Student: The target is a thioesterase family protein from a Planctomycetaceae bacterium: MLSEIPAPFVSSPQTVEEQWIDFNGHLNMAYYGVLFDRTADDPFADFGMGPEYLKRTNCSTFMLEAKYHYLRELHVGDEVVATLQVLDVSDKCLHYVQELHHAQKGWLSAVMEALVIHVDMATRKPAPFPAEIQKSLLAVLDAHRALPTPRHVGSRIGIRRK

The starting design is a 79-residue minibinder: DLARIRARAEALARRVEGMRASDALERIQAFAADLRAKGYRVLVLEDDPPDRGSATLYILRNGRTVLSVEFRYLSDDDQ

Predicted structure:
């Protein structure tokens, strides 16, 4: 039996590094992006777009949009894990969400909703995913369809007036 | 034994369904601590759904999920 697709993906632990901390001892907002980027590596490898993908295909994915929600601060030495859930797939785009949790305590620290586009590096233009990648992404999407959509997905940045 | 752990986790999931989040999470974290004491790599991750309180327990091996069990309970905010 082939291995089951994780639903959602759950990353290995990552540690908040001292050089990412502001004077208040909190993770600077810019470095949440590093944590989300590093924790996407294994899911992208499972899609077939791991570290050798660029060399093998001369294609890559580029971030088009990223939306962040910062919910609870992190401190130097905190361990975190991220979940990754695929929300939608087109011929050349992948829409997904990551949730960053404190690894030991479990609480949700931040959410990143992302849209990436597949690019042929020779032309520097959008290009469809290769057939094997498209098949892999659609299988993940199917496996993730039963997951609840995190409440921050699709929200508009703005002042909430209630 | 993962099968035995799954059965125990599912039984706990049934027990916490009617509990408030703080009580449920205390029991879930105690179960996770017991598994960690036995050498398992265990994560308990809290969801933030607007409709219900939930958390998922994961057992990892070589950085991959080998077991997951969802727990649902009453949100403390939905009293």
């Amino acid at each position: 039996m082939l291995s089951e697709i994780p639903a959602p993906f759950v990353s290995s632990p990552q540690t908040v590094e001292e050089q990412w901390i502001d004077f208040n001892g909190h993770l600077n907002m810019a470095y949440y992006g590093v944590l989300f980027d590093r924790t996407a590596d294994d899911p992208f490898a499972d899609f077939g777009m791991g570290p050798e993908y660029l060399k093998r295909t001369n294609c890559s994915t580029f971030m088009l949009e990223a939306k962040y929600h910062y919910l609870r601060e992190l401190h130097v030495g905190d361990e975190v894990v991220a979940t990754l859930q695929v929300l939608d797939v087109s011929d050349k785009c992948l829409h997904y969400v990551q949730e960053l949790h404190h690894a030991q305590k479990g609480w949700l620290s931040a959410v990143m909703e992302a849209l990436v586009i597949h690019v042929d590096m020779a032309t520097r233009k959008p290009a469809p995913f290769p057939a094997e990648i498209q098949k892999s992404l659609l299988a993940v999407l199917d496996a993730h369809r039963a997951l609840p959509t995190p409440r921050h997905v699709g929200s508009r940045i703005g002042i909430r007036r209630k | 034994d993962l099968a035995r752990i799954r059965a125990r986790a599912e039984a706990l999931a049934r027990r916490v369904e009617g509990m408030r989040a703080s009580d449920a999470l205390e029991r879930i974290q105690a179960f996770a601590a017991d598994l960690r004491a036995k050498g398992y790599r265990v994560l308990v991750l809290e969801d933030d759904p607007p409709d219900r309180g939930s958390a998922t327990l994961y057992i990892l091996r070589n950085g991959r999920t080998v077991l997951s069990v969802e727990f649902r309970y009453l949100s403390d905010d939905d009293q």

Where do they meet?

Tutor: The site spans target strands bearing Val81 and His101, helical Asp46, and loops around Val10, Gly106 and Arg151. The binder approaches mainly with its own strands and a loop. All structures and binding effects here are computed estimates, untested by experiment. Each mutant is built on the running best, initially the starting design, and replaces it only by outperforming it.

Student: Binder Leu45, in the first strand, rests on target Val81 and His101; Tyr58, in the second, on target Val10. Following L45R/Y58M, how does the binder compare?

Tutor: It is predicted to bind far worse, with no reliable placement on the target. Putting a charge against greasy Val81 may be costly, but losing the aromatic ring could matter too.

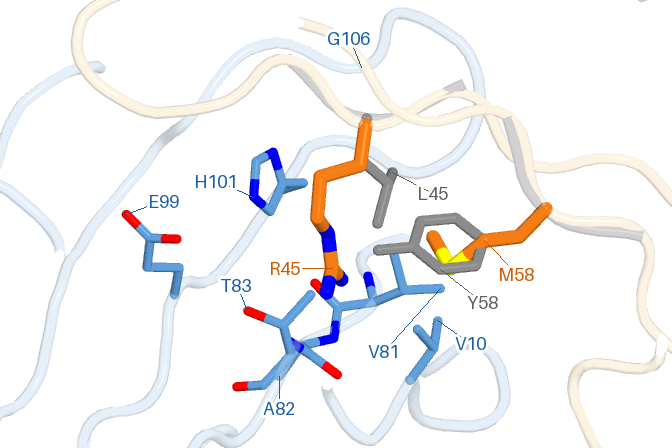
L45R/Y58M overlaid on the earlier pose near target Val10, Val81 and His101, with old side chains gray, new ones orange and target residues blue. Here and below, any dashes link polar atoms that lie close in one sampled model; the discussion ignores those that don't recur across predictions.

Student: In the binder's loop, Asp48 touches target Leu108 and forms a salt bridge with target Arg151, while Pro49 has no lasting contact. Does D48E/P49Y affect binding?

Tutor: It seems to: predicted binding improves, making this the running best. Glu48 trades the salt bridge for a backbone hydrogen bond to Arg151, and Tyr49 lies along target Pro148, Thr149 and Pro150. Aromatic rings suit proline surfaces, though neither change is isolated.

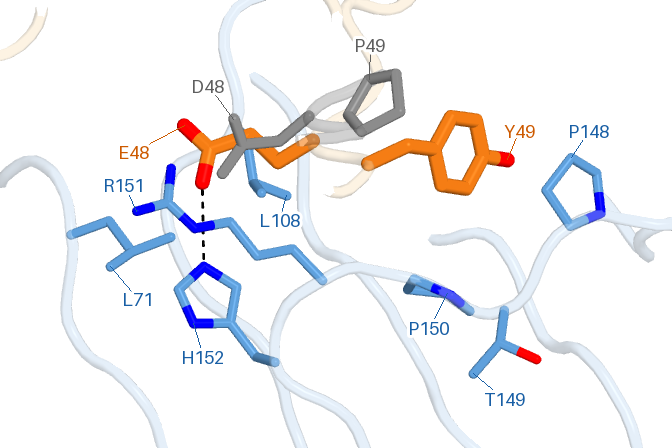
D48E/P49Y beside target Leu108, Pro148, Thr149, Pro150 and Arg151.

Student: In the binder's third strand, Arg64 touches target Pro6 and pairs with target Asp46; Thr65 grazes target Val10. Is R64K/T65D worse than the running best?

Tutor: Yes, far worse in the prediction. Lys64 holds no stable contact, Asp65 only brushes Pro6, and binder Tyr58 loses a contact with target Pro8. A carboxylate may be unwelcome beside this nonpolar loop.

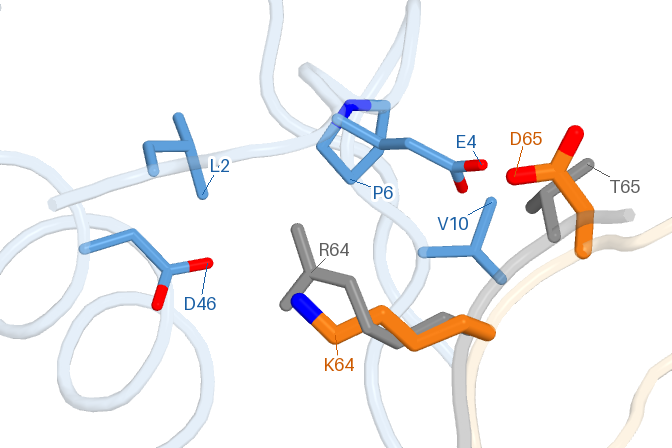
R64K/T65D with target Pro6, Val10 and Asp46.

Student: Binder Leu45 sits on target Val81 and His101. Its neighbor Glu46 hydrogen-bonds through the backbone to target His101 and Gly106 and leans on Trp107. Third-strand Glu70 skims target Pro148. How does L45Q/E46A/E70S compare?

Tutor: Modelled binding is much weaker, and no convincing complex emerges. Glutamine is more polar than leucine and alanine offers Trp107 little surface, so either could be responsible; Ser70 isn't cleared either.

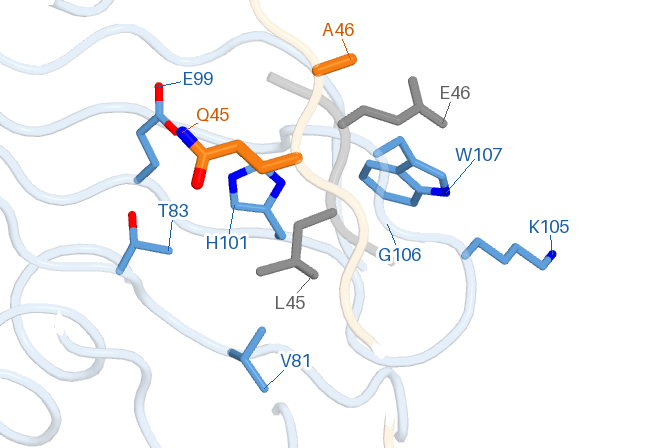
L45Q/E46A near target Val81, His101, Gly106 and Trp107.

Student: Arg27 and Ile28, in the binder's second helix, make no persistent target contact. Does R27K/I28M affect binding?

Tutor: Apparently so: computed binding improves, and both changes carry forward. Neither new residue engages the target, although binder Leu60 now meets target Val10. The helix may subtly reposition the strands, but the contacts don't establish that.

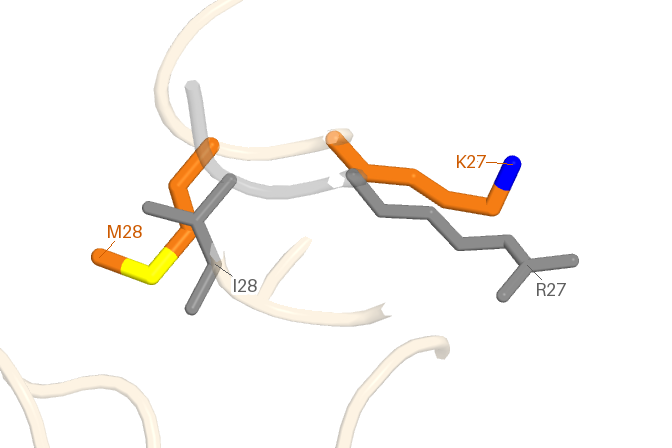
R27K/I28M, with no target residue near enough to draw.

Student: Binder Glu48 now touches target Leu108 and holds Arg151 by both a backbone hydrogen bond and a salt bridge. Is E48D worse?

Tutor: No, it's predicted to be better and becomes the running best. Asp48 keeps those interactions despite approaching negatively charged target Glu99, and binder Leu43 gains contact with target Ala103. The shorter acid probably fits more snugly, which suggests Tyr49 drove the earlier loop gain.

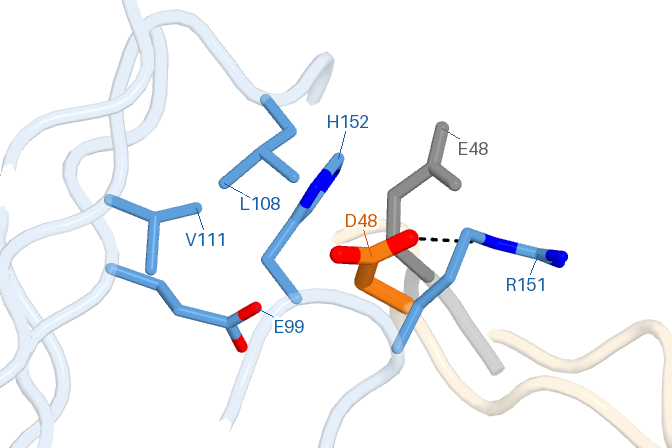
E48D among target Glu99, Leu108, Arg151 and His152.

Student: Leu43, in the binder's first strand, covers target Val81 and Ala103. What happens following L43E?

Tutor: It is expected to bind far worse. Glu43 still reaches Val81 but loses Ala103, and binder Tyr49 leaves target Pro150. New hydrogen bonds elsewhere don't compensate, probably because this nonpolar patch offers a charge nothing in exchange for the water it sheds.

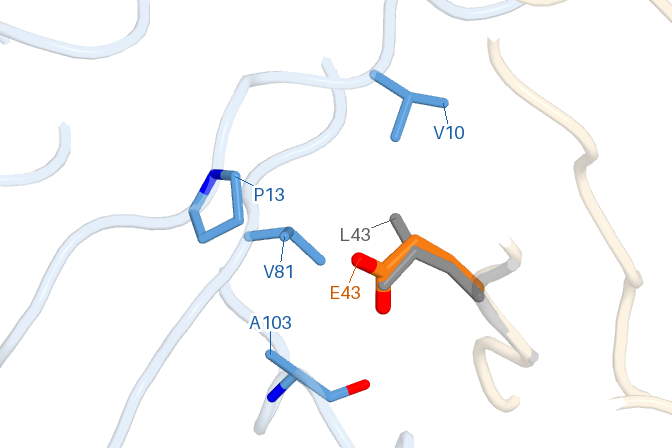
L43E beside target Val81 and Ala103.

Student: Binder Arg64 still touches target Pro6 and pairs with target Asp46. Does R64K alone affect binding?

Tutor: It doesn't appear to in the model, so arginine stays. Lys64 loses Pro6 but keeps the salt bridge, suggesting that positive charge is what counts. That casts suspicion on T65D in the earlier pair, though the background differs.

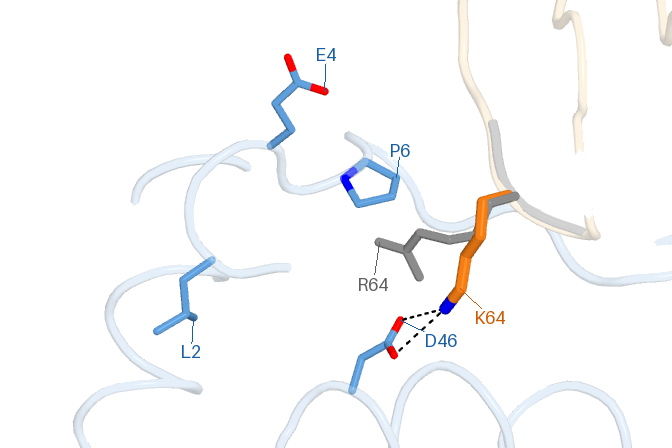
R64K with target Pro6 and Asp46.

Student: Tyr40, in a binder loop, has no regular target contact. Is Y40H worse?

Tutor: No, predicted binding is comparable, and the change isn't kept. His40 also stays off the target, which probably explains the tolerance. Binder Asp48 adds a hydrogen bond to target His152 without evident benefit.

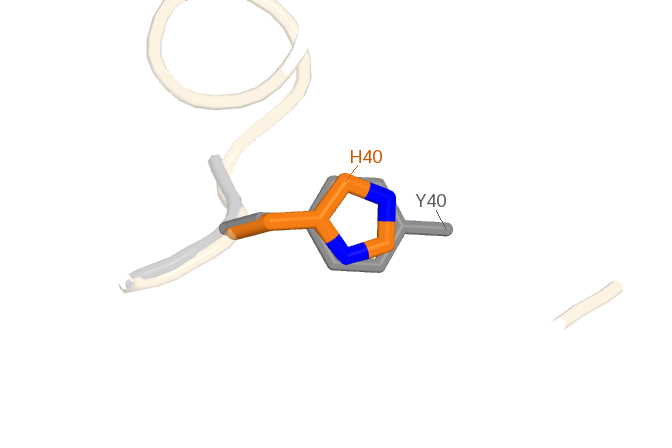
Y40H, with no target residue close enough to show.

Student: Binder Asp48 holds target Arg151, Tyr58 lies on target Pro8 and Val10, and Arg64 pairs with target Asp46. How does D48E/Y58D/R64D compare?

Tutor: The prediction is far worse, with no dependable binding arrangement. Glu48 has been accommodated before, so the others are likelier culprits: Asp58 puts charge on a nonpolar patch, and Asp64 would repel target Asp46.

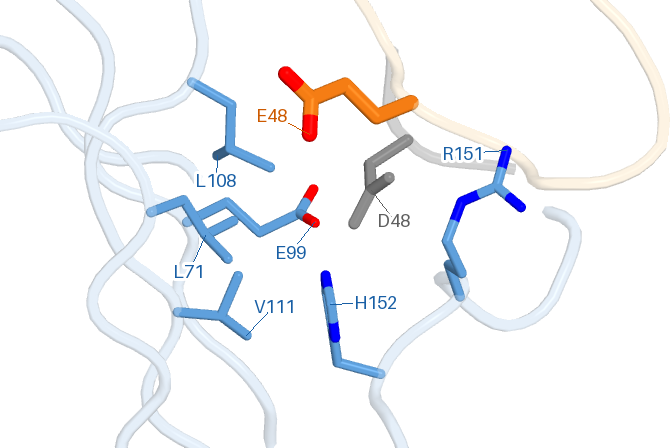
The D48E change overlaid on the earlier pose, near target Glu99, Leu108 and Arg151.

Student: Val44, in the binder's first strand, only grazes target Lys105 and Gly106. Does V44N affect binding?

Tutor: It seems to: modelled binding weakens sharply, and the binder shifts. Asn44 meets target His101 and forms a backbone hydrogen bond with Gly106, but binder Leu43 loses target Ala103 and Leu45 loses Val81. Valine favors strands more than asparagine does, so it may keep those leucines aligned.

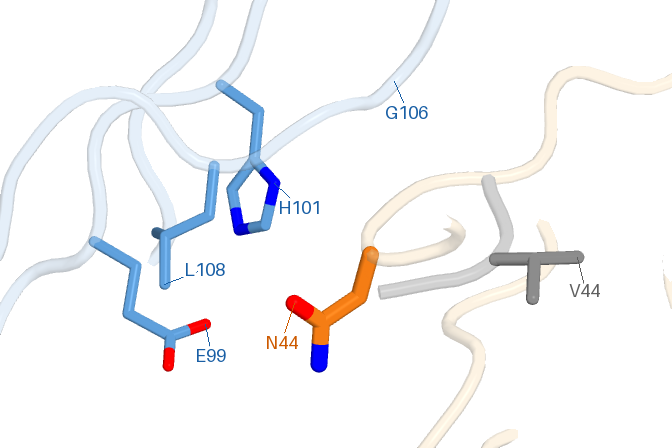
V44N near target His101 and Gly106, with the old binder overlaid on the new pose.

Student: Binder Tyr58 rests against target Pro8 and Val10. Is Y58I worse?

Tutor: Yes, it's predicted to be worse. Ile58 touches the same residues, yet binder Leu43 comes off target Val81 and Ala103. Being hydrophobic seems insufficient here; the broad ring may help set the binder's angle.

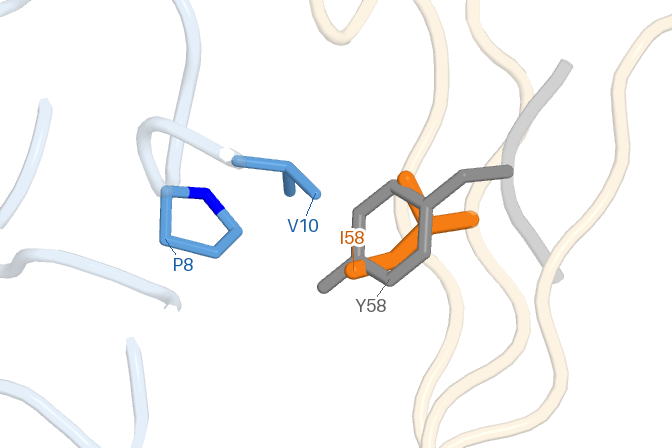
Y58I against target Pro8 and Val10.

Student: Neither binder Tyr40 nor first-strand Val42 keeps a target contact. How does Y40H/V42A compare?

Tutor: It is expected to bind comparably, so the running best stands. Both replacements remain outside the interface, where there appears to be some latitude.

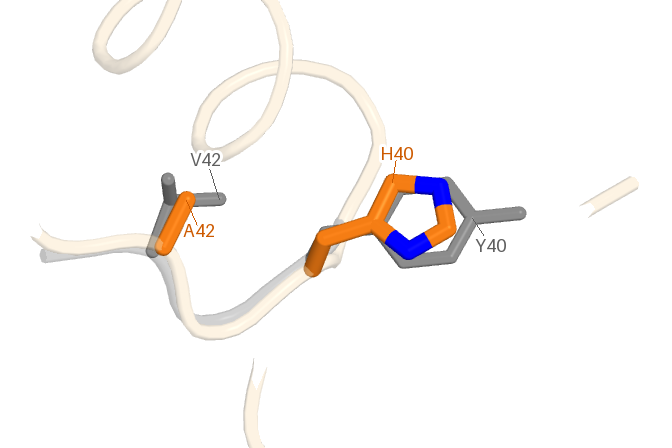
Y40H/V42A, with no target residue within drawing range.

Student: Asp23, in the binder's second helix, sits off the interface, and Thr65 just brushes target Val10. Does D23R/T65V affect binding?

Tutor: Apparently: predicted binding weakens. Val65 settles onto Val10, a reasonable hydrophobic match, while Arg23 finds no partner on the target. The contacts don't explain the decline.

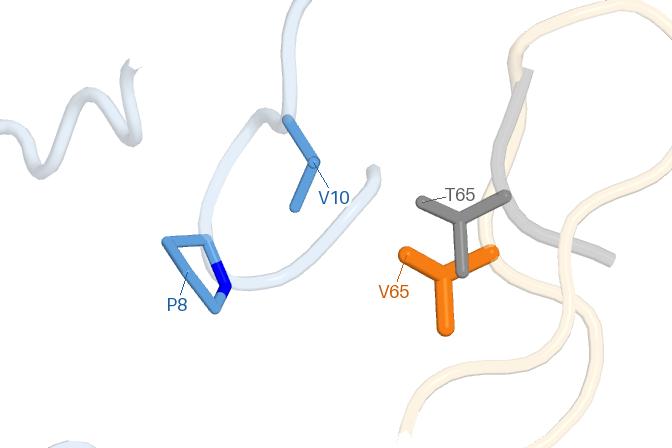
The T65V change beside target Pro8 and Val10.

Student: Binder Val42 and loop residue Asp47 have no consistent contacts, and Thr65 again borders target Val10. Is V42A/D47N/T65V worse?

Tutor: No, computed binding is better, and all three carry forward. Val65 contacts Val10, while Ala42 and Asn47 stay unengaged. Binder Arg41 and Asp48 gain hydrogen bonds to target Ser11 and His152, though some packing elsewhere is lost. Asp47 lies near target Glu99 in some models, so neutralizing it may help. No single change earns the credit, but Arg23 now looks the likelier problem in the previous mutant.

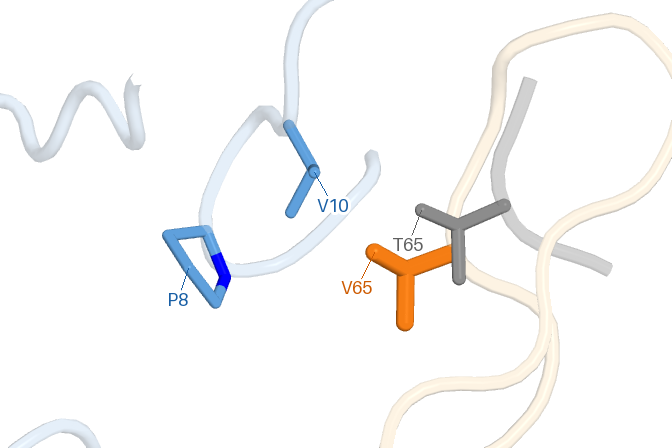
The T65V change with target Pro8 and Val10.

Student: Binder Leu45 remains on target Val81 and His101. What happens following L45H?

Tutor: It is predicted to bind worse. His45 retains both contacts, but binder Leu43 slips off Val81 and Glu46 loses its packing against target Gly106. A flat, polar ring probably fits less well, consistent with the losses in mutants carrying arginine or glutamine here.

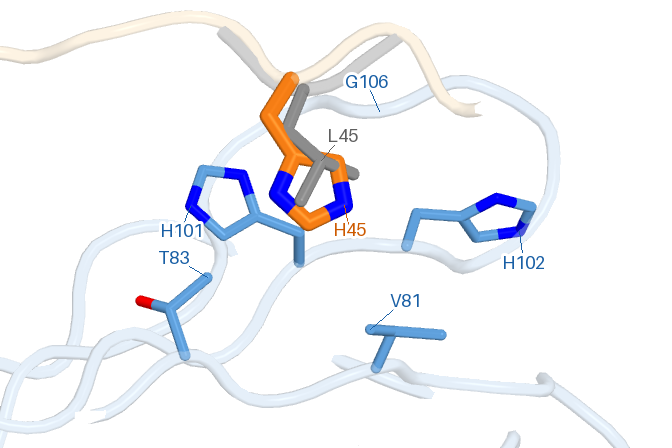
L45H near target Val81, Thr83 and His101.

Student: Binder Glu46 bonds backbone to backbone with target Gly106 and lies against it and Trp107. Binder Arg64 touches target Pro6 and pairs with target Asp46. Does E46S/R64N affect binding?

Tutor: It seems to: modelled binding weakens greatly. Ser46 keeps the backbone bond but loses the packing, and Asn64 keeps Pro6 but loses the salt bridge. Side-chain reach and charge may both matter; this pair can't separate them.

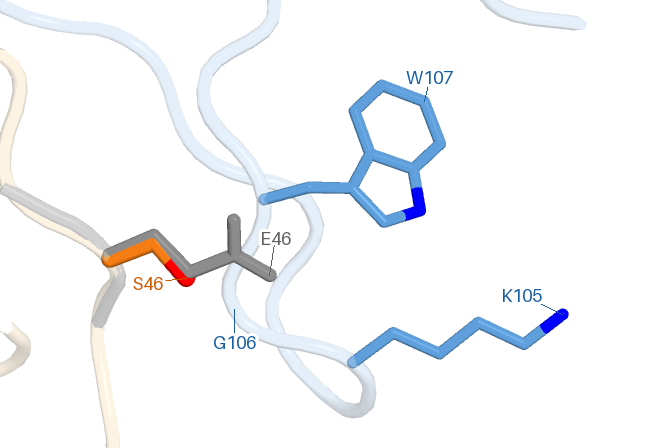
The E46S change beside target Lys105, Gly106 and Trp107.

Student: Which design is best overall?

Tutor: The one carrying R27K/I28M/V42A/D47N/P49Y/T65V, with position 48 back to aspartate. It is predicted to bind far better than the start, through a confidently modelled interface: DLARIRARAEALARRVEGMRASDALEKMQAFAADLRAKGYRALVLENDYPDRGSATLYILRNGRVVLSVEFRYLSDDDQ

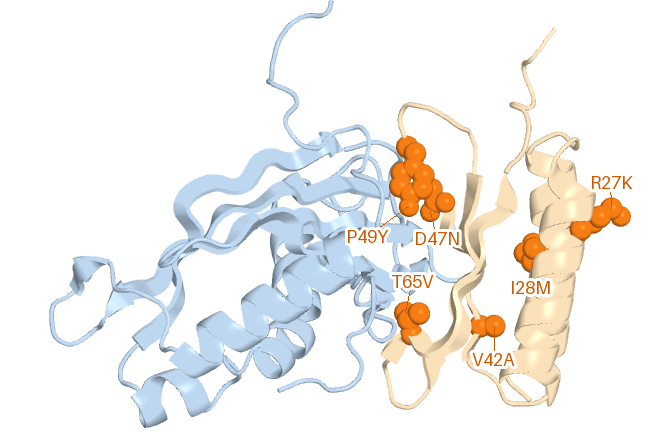
The final complex, with the target pale blue, the binder pale orange and side chains differing from the start as orange spheres.

Student: So what does this target want from a binder?

Tutor: The predictions favor leucines at binder positions 43 and 45 over target Val81 and His101, with strand-forming Val44 between them. Binder Glu46 adds a backbone bond to target Gly106 and probably needs its length to cover Trp107. In the binder's loop, they favor a short acid at 48 for target Arg151 and, less certainly, tyrosine at 49 against target Pro148.

Around target Pro8 and Val10, they favor binder Tyr58, accompanied by nonpolar Leu60 and Val65. Binder position 64 appears to need a positive charge, arginine or lysine, facing target Asp46.

Avoid charged or polar replacements in the binder's 43–45 stretch and giving up the ring at 58. On evidence from combined changes, also avoid acids at 58, 64 or 65 and small side chains at 46.